Designing a minibinder for the loops of a bacterial cupin

How can a pair of helices grip a patch of loops that mixes charged and greasy groups? This site on a bacterial cupin presents arginines among phenylalanines, prolines and a valine. An arginine has a positive tip and a hydrocarbon stem, so a binder has both charge and shape to reckon with.

The target: MDNRSHREFHPVDPDDGWQVPSGYPDGIQQKVLAGGLDEGGRRGLRTRLLRFDPGSFTTRPFVHDYWEEVVLVSGDLEVGGQPFTPLTYACRPPGVAHGPFRSVGGCVLFEVHYFGPGEGDPA

The starting binder, 68 residues long: MTRRERLEEEEARLLEEIERLFFEELKYRQEAKRNGDEDAAAAAAEIEAKLAKLDKRMREVIYQLMAL

Here is the predicted structure of the unmutated complex.
């Protein structure tokens, strides 16, 4: 099943499809727009929104084996204690630590996650 | 020293300790995954237990700061 079929401009439903990602606190939720990751197999391409409720935060940094490109679309975000406002962009190669995160007023991030060519296909 | 200043100093200390342990745990997890090393897996689990306690205290500190 291919979760990246063509979808032309369409409204993103603000209420449906949100869920707390594994390892995140309740005030931080994702909405997958397209695709998905198989982290064990090191495959896939995921596009999501990540939403912080006002006052949400994480206590630890994050590190992962996939590339991450992120745009702060709305609201405010502190990363490692440094504040940012829209539009702000980050590109994170695998293994680059980032965070912890805090949002005073709440925020929305647009994120793309992927593995490079040949990554996650050892055989 | 004010209560705010005391909590801010504790937050800074917790952040440093959490970051240090986070990377130490990551190294052991990577060793365990590469080699099936049971000693590395056990070390990672011990660090995770410490991190869980620090997370709890950090959340308490941040919530207290937000209430000031």
């Amino acid at each position: 099943m291919d979760n990246r079929s063509h979808r032309e401009f369409h409204p993103v439903d603000p209420d449906d499809g949100w869920q707390v990602p594994s390892g995140y606190p309740d005030g931080i939720q994702q909405k997958v727009l397209a695709g998905g990751l198989d982290e064990g197999g090191r495959r896939g391409l995921r596009t999501r929104l990540l939403r912080f409720d006002p006052g949400s935060f994480t206590t630890r940094p994050f590190v992962h084996d996939y590339w991450e490109e992120v745009v702060l679309v709305s609201g405010d975000l502190e990363v490692g204690g440094q504040p940012f406002t829209p539009l702000t962009y980050a590109c994170r190669p695998p293994g680059v630590a980032h965070g912890p995160f805090r949002s005073v007023g709440g925020c929305v991030l647009f994120e793309v996650h992927y593995f490079g060519p040949g990554e996650g296909d050892p055989a | 020293m004010t209560r705010r200043e005391r909590l801010e100093e504790e937050e800074a200390r917790l952040l440093e300790e959490i970051e240090r342990l986070f990377f130490e745990e990551l190294k052991y997890r990577q060793e365990a995954k590469r080699n099936g090393d049971e000693d590395a897996a056990a070390a990672a689990a011990e660090i995770e237990a410490k991190l869980a306690k620090l997370d709890k205290r950090m959340r308490e500190v941040i919530y207290q700061l937000m209430a000031l």

All structures and outcomes here are computed predictions, not measurements. Each design adds substitutions to the incumbent, the best binder so far, and is compared with it. Substitutions always refer to the binder.

1. Problem: Binder L15, R59 and M66 rest on target P100, F57 and G55, respectively. Does L15I+R59T+M66Q improve binding? Solution: Yes, predicted binding goes up, and this design becomes the incumbent. Binder I15 and T59 keep the same partners, while Q66 hydrogen-bonds to the backbone of target G55. An amide suits exposed backbone, which may outweigh binder F22 leaving target R60 and binder E11 nearing the like-charged target E78. No substitution can be credited alone.

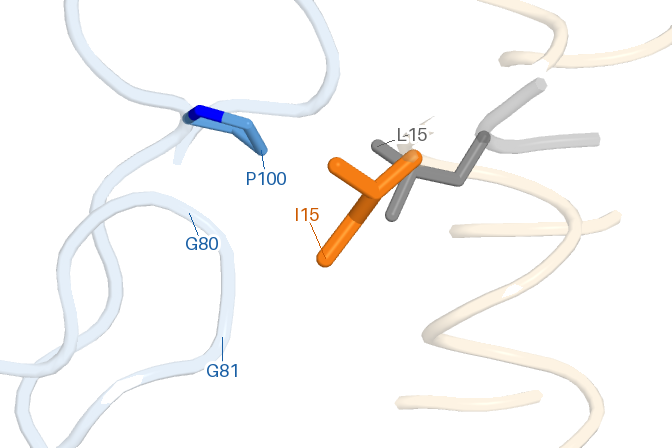
L15I near target G80, G81 and P100, with the old side chain gray, the new one orange and target residues blue. Only one of the repeated predictions is pictured each time, with dashes for its possible hydrogen bonds; the text follows the consensus of the predictions, so the two can differ.

2. Problem: Binder F22 lies against target P61 and V63, and binder I62 against target F57 and R102. Binder D55 hydrogen-bonds to target T59 and forms a salt bridge with target R60. Could F22W+D55N+I62W cost some grip? Solution: Yes, the predicted grip loosens greatly, and no reliable binding arrangement emerges. Asparagine removes the charge facing R60, and the tryptophans may be too bulky.

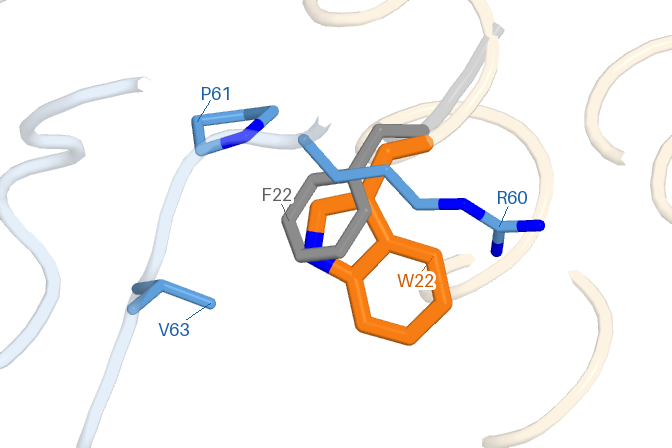
F22W overlaid on the incumbent's pose, with target R60, P61 and V63.

3. Problem: Binder M58 leans on target T59, while binder E25 and L65 graze target R60 and R102, respectively. True or false: E25A+M58D+L65I would cost some binding. Solution: True, binding is predicted to fall. D58 keeps the threonine contact and pairs with R102, and binder F22 regains R60. However, A25 and I65 have no lasting partners, binder I15 leaves target P100, and binder E48 loses its salt bridge to R60. The losses apparently outweigh the new ion pair.

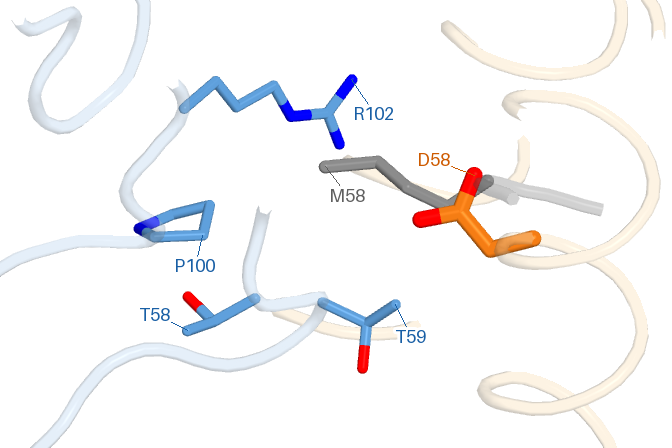
M58D among target T58, T59, P100 and R102.

4. Problem: Binder F22 covers target P61 and V63, E25 brushes target R60, and D55 engages target T59 and R60. Is there any benefit from F22V+E25W+D55H? Solution: None; it is a large predicted liability, with no dependable placement. Valine probably cannot cover what the ring did, and histidine lacks aspartate's negative charge.

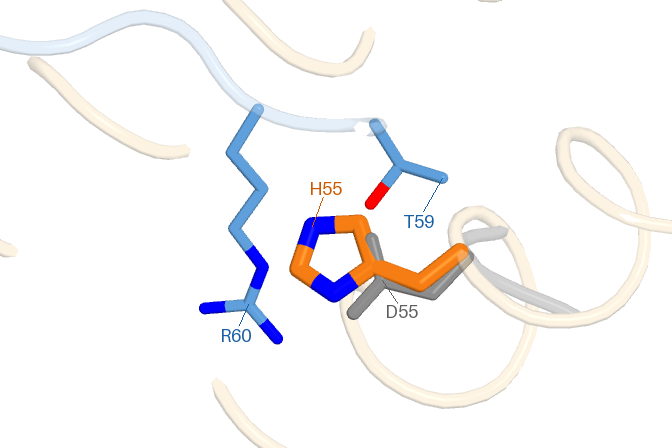
D55H overlaid on the incumbent's pose, with target T59 and R60.

5. Problem: Binder E11 sits near target E78, E19 skims target P61 and A97, and E25 skims target R60. What consequence does E11W+E19S+E25G have? Solution: Modelled binding becomes weaker. W11 lies against target R102, which also pairs with binder E8; S19 grazes target P61 and P100, and G25 has no stable partner. These contacts do not explain the decline, though glycine may destabilize the first helix.

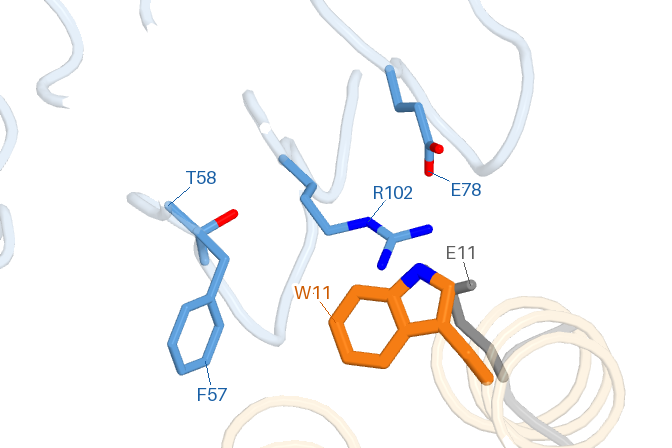
E11W beside target F57, T58, E78 and R102.

6. Problem: Binder F22 meets target P61 and V63, M58 meets target T59, and binder Y63 meets target F57. Is F22E+M58R+Y63E a neutral change? Solution: No, it is predicted to be highly detrimental, leaving the complex uncertain. Two aromatic rings give way to carboxylates, which are costly to bury against nonpolar groups, and R58 may repel target R102.

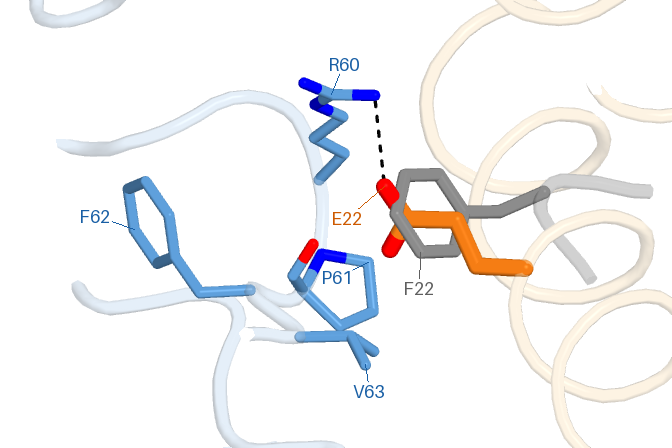
F22E with target R60, P61, F62 and V63.

7. Problem: Binder L51 rests on target R60, D55 engages target T59 and R60, and L65 just reaches target R102. Does L51H+D55E+L65M improve binding? Solution: No, predicted binding is much worse. Yet E55 keeps the aspartate's interactions, H51 adds a hydrogen bond to R60, M65 still grazes R102, and binder M58 gains target P100. Binder E48 loses its bridge to R60, so the groups around that arginine may fit less well, but the contacts hardly explain so large a drop.

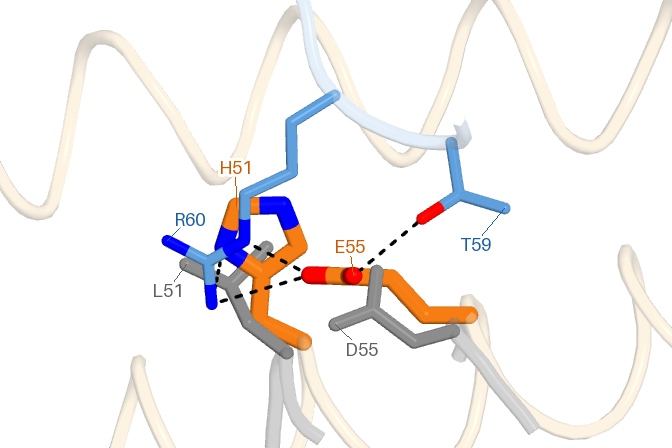
D55E and L51H beside target T59 and R60.

8. Problem: Binder E19 lightly touches target P61 and A97, L51 lies along target R60, and I62 meets target F57 and R102. Could E19H+L51F+I62D cost some grip? Solution: Yes, the modelled grip loosens sharply, and the binder's position is unresolved. Aspartate might suit R102, but it is a poor neighbor for the F57 ring, and F51 may crowd R60.

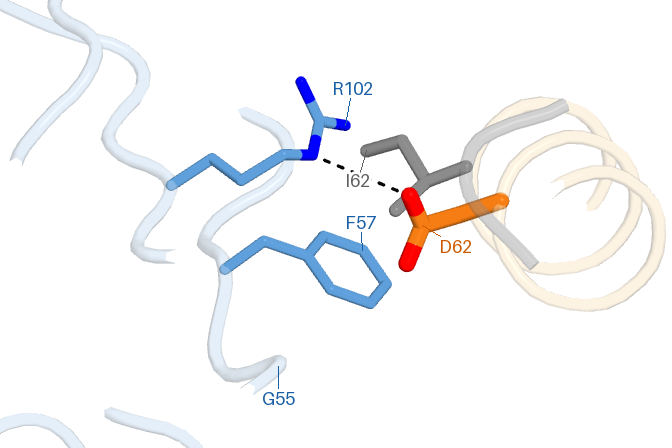
I62D with target G55, F57 and R102.

9. Problem: Binder F23 touches target A97, binder T59 touches target F57, and I62 spans target F57 and R102. True or false: F23E+T59I+I62V would cost some binding. Solution: False; predicted binding is about the same, and the incumbent stays. E23 makes no lasting contact, V62 keeps only F57, and binder I15 leaves target P100. Meanwhile, binder I59 touches F57 and target T59, binder I18 also reaches that threonine, and binder F22 takes over A97. Binder E11 moves away from target E78. The gains plausibly offset the losses.

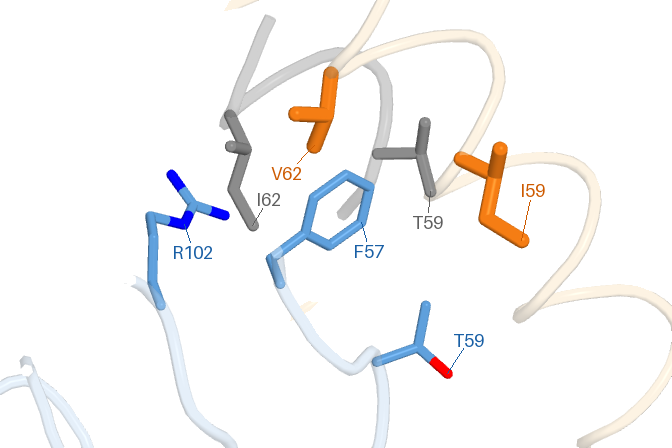
I62V and T59I with target F57, T59 and R102.

10. Problem: Binder E48 and D55 both pair with target R60, which E25 grazes; D55 also bonds to target T59. Is there any benefit from E25H+E48K+D55L? Solution: None; the predicted penalty is large, and no convincing complex forms. Three acids near R60 disappear and a lysine arrives, probably turning attraction into repulsion.

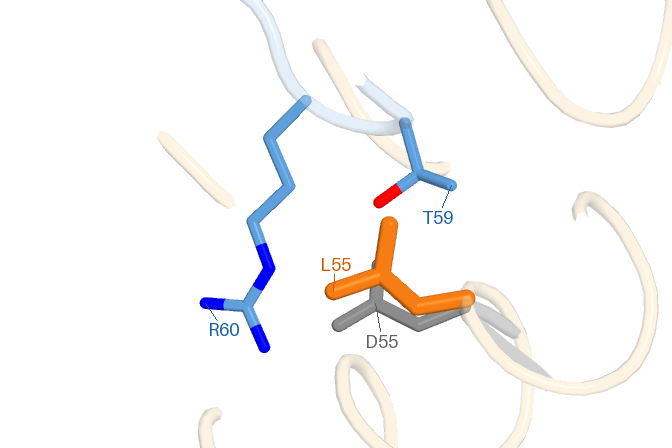
D55L overlaid on the incumbent's pose, with target T59 and R60.

11. Problem: Binder E11 is near target E78, I15 rests on target P100, and M58 on target T59. What consequence does E11D+I15V+M58N have? Solution: Predicted binding becomes stronger, making this the incumbent. D11 forms a salt bridge with target R102, V15 grazes P100 and R102, and N58 stays against the threonine. Binder I18, F22 and L26 gain packing on target T59, R60 and V63, respectively, while D55 loses its packing on T59 but keeps the hydrogen bond. The three shorter side chains may together let the helices settle more snugly.

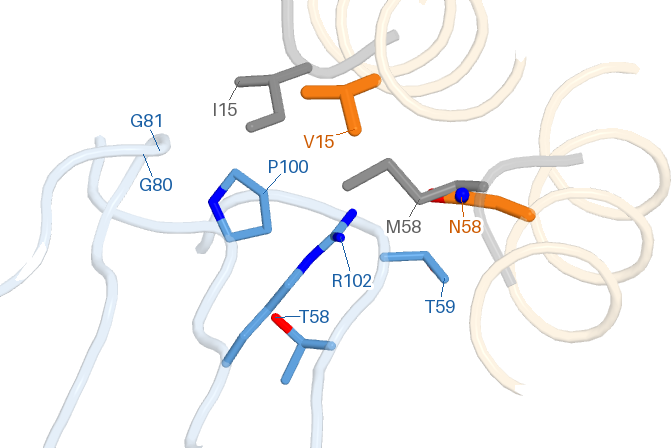
M58N and I15V with target T58, T59, G80, G81, P100 and R102.

12. Problem: Binder F23 contacts target A97, N58 contacts target T59, and K50 has no regular partner. Is F23I+K50I+N58L a neutral change? Solution: No, it is strongly detrimental in the prediction, with no trustworthy arrangement. The cause is unclear: an earlier design tolerates losing F23, and methionine works at 58, so a nonpolar group there is not sufficient explanation. Leucine's branched shape may fit poorly.

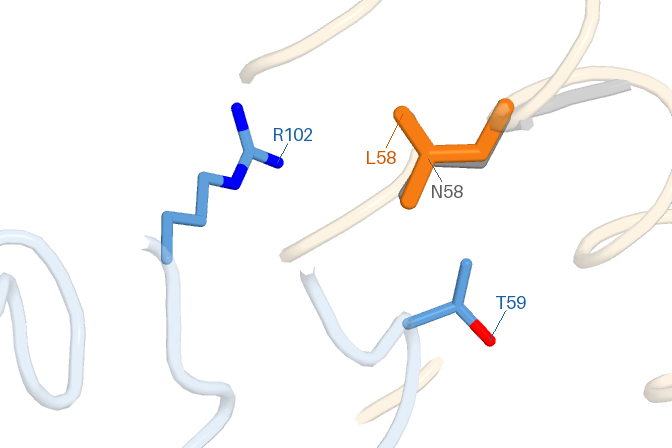
N58L overlaid on the incumbent's pose, with target T59 and R102.

13. Problem: Binder I18 lies against target T59 and R60, L26 against target V63, and A52 just reaches R60. Does I18M+L26M+A52I improve binding? Solution: No, expected binding is far worse. M18 keeps only the threonine, M26 has no stable contact, and I52 still only grazes R60. Binder V15 settles on target P100, but binder F22, L51 and D55 all lose their packing on R60. Uncovering this arginine is the likely cost.

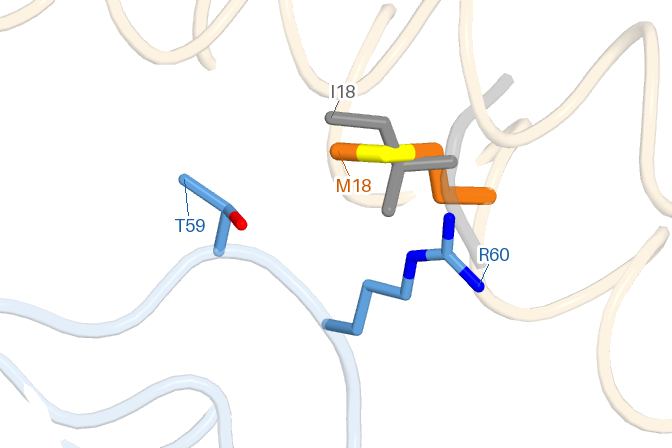
I18M beside target T59 and R60.

14. Problem: Binder F23 touches target A97, while E48 pairs with target R60 and L51 leans on it. Could F23I+E48L+L51I cost some grip? Solution: Yes, the predicted grip loosens. The binder docks differently, with I23 on target F57, L48 on target G81 and I51 grazing target P100. Losing the acid and reshaping its neighbor may remove what holds the second helix at R60.

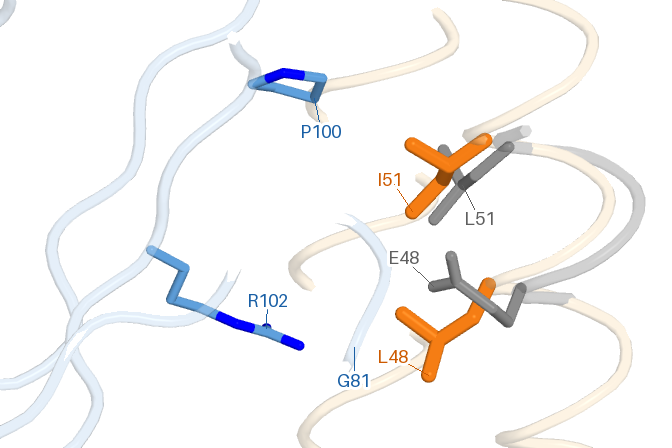
E48L and L51I with target G81, P100 and R102, the old binder overlaid on the new pose.

15. Problem: Binder F22 now spans target R60, P61, F62 and V63; D55 engages target T59 and R60, and I62 meets target F57 and R102. True or false: F22W+D55L+I62P would cost some binding. Solution: True, much of the predicted binding is lost, and the placement is unreliable. Leucine can supply neither of D55's polar bonds, tryptophan may overfill its space, and proline tends to break helices.

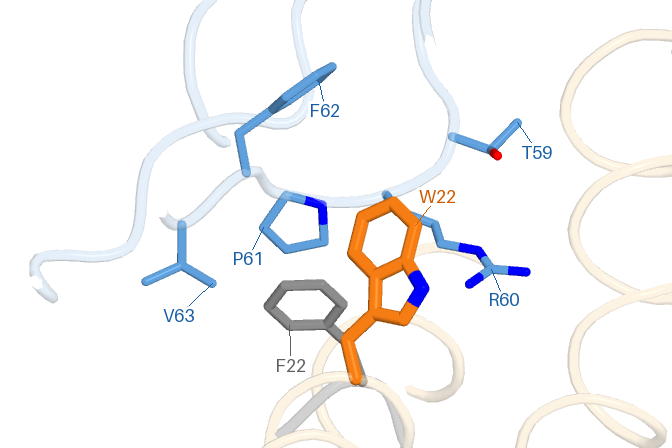
F22W overlaid on the incumbent's pose, with target T59, R60, P61, F62 and V63.

16. Problem: Binder E25 grazes target R60, L26 rests on target V63, and D55 bonds to target T59 and R60. Is there any benefit from E25D+L26I+D55A? Solution: None; it is a severe predicted liability, with no well-defined complex. The first two substitutions are conservative, so suspicion falls on alanine's removal of the carboxylate, though that change is not tested alone.

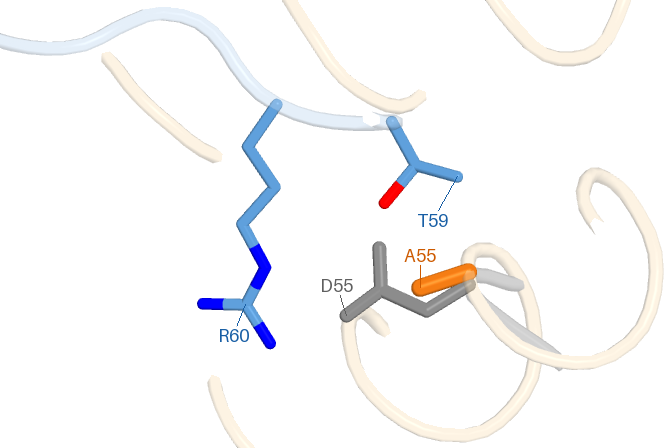
D55A overlaid on the incumbent's pose, with target T59 and R60.

The best binder overall is design 11, which differs from the start by E11D+L15V+M58N+R59T+M66Q. Its interface is modelled with confidence, and its predicted binding is far better than the starting binder's.

Its sequence: MTRRERLEEEDARLVEEIERLFFEELKYRQEAKRNGDEDAAAAAAEIEAKLAKLDKRNTEVIYQLQAL

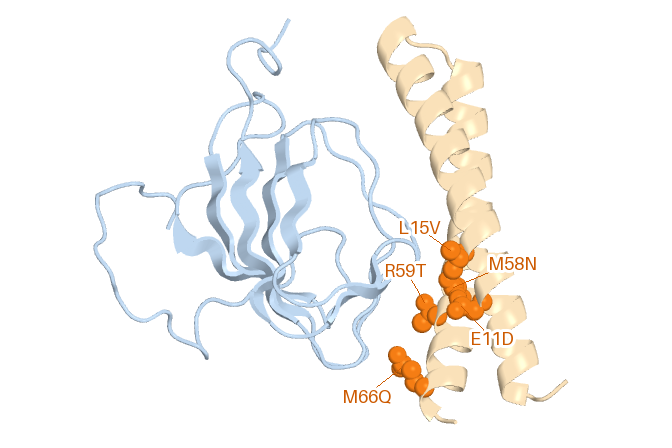
The whole final complex, with the target pale blue, the binder pale orange and side chains that differ from the start as orange spheres.

What does this target want? The predictions favor surrounding target R60 with two kinds of binder side chain: acids at E48 and D55 for its charge, and nonpolar I18, F22 and L51 for packing. Every design replacing D55 fares far worse, even with glutamate, suggesting that length matters as well as charge. The same decline accompanies every replacement of F22, whose ring covers target R60 through V63, with binder L26 alongside. Since substitutions always come in groups, these assignments remain inferences.

Elsewhere, the predictions favor binder D11 facing target R102, a compact N58 against target T59, and the Q66 amide at the backbone of target G55. Target F57 suits packing from binder T59, I62 and Y63. Binder position 23 appears more forgiving, and isoleucine at 59 with valine at 62 is tolerated. The predictions argue against removing the acids around R60, disturbing its nonpolar cover, or putting bulk, charge or proline at binder position 62. An extra salt bridge or hydrogen bond does not appear to repay the loss of established contacts at that arginine.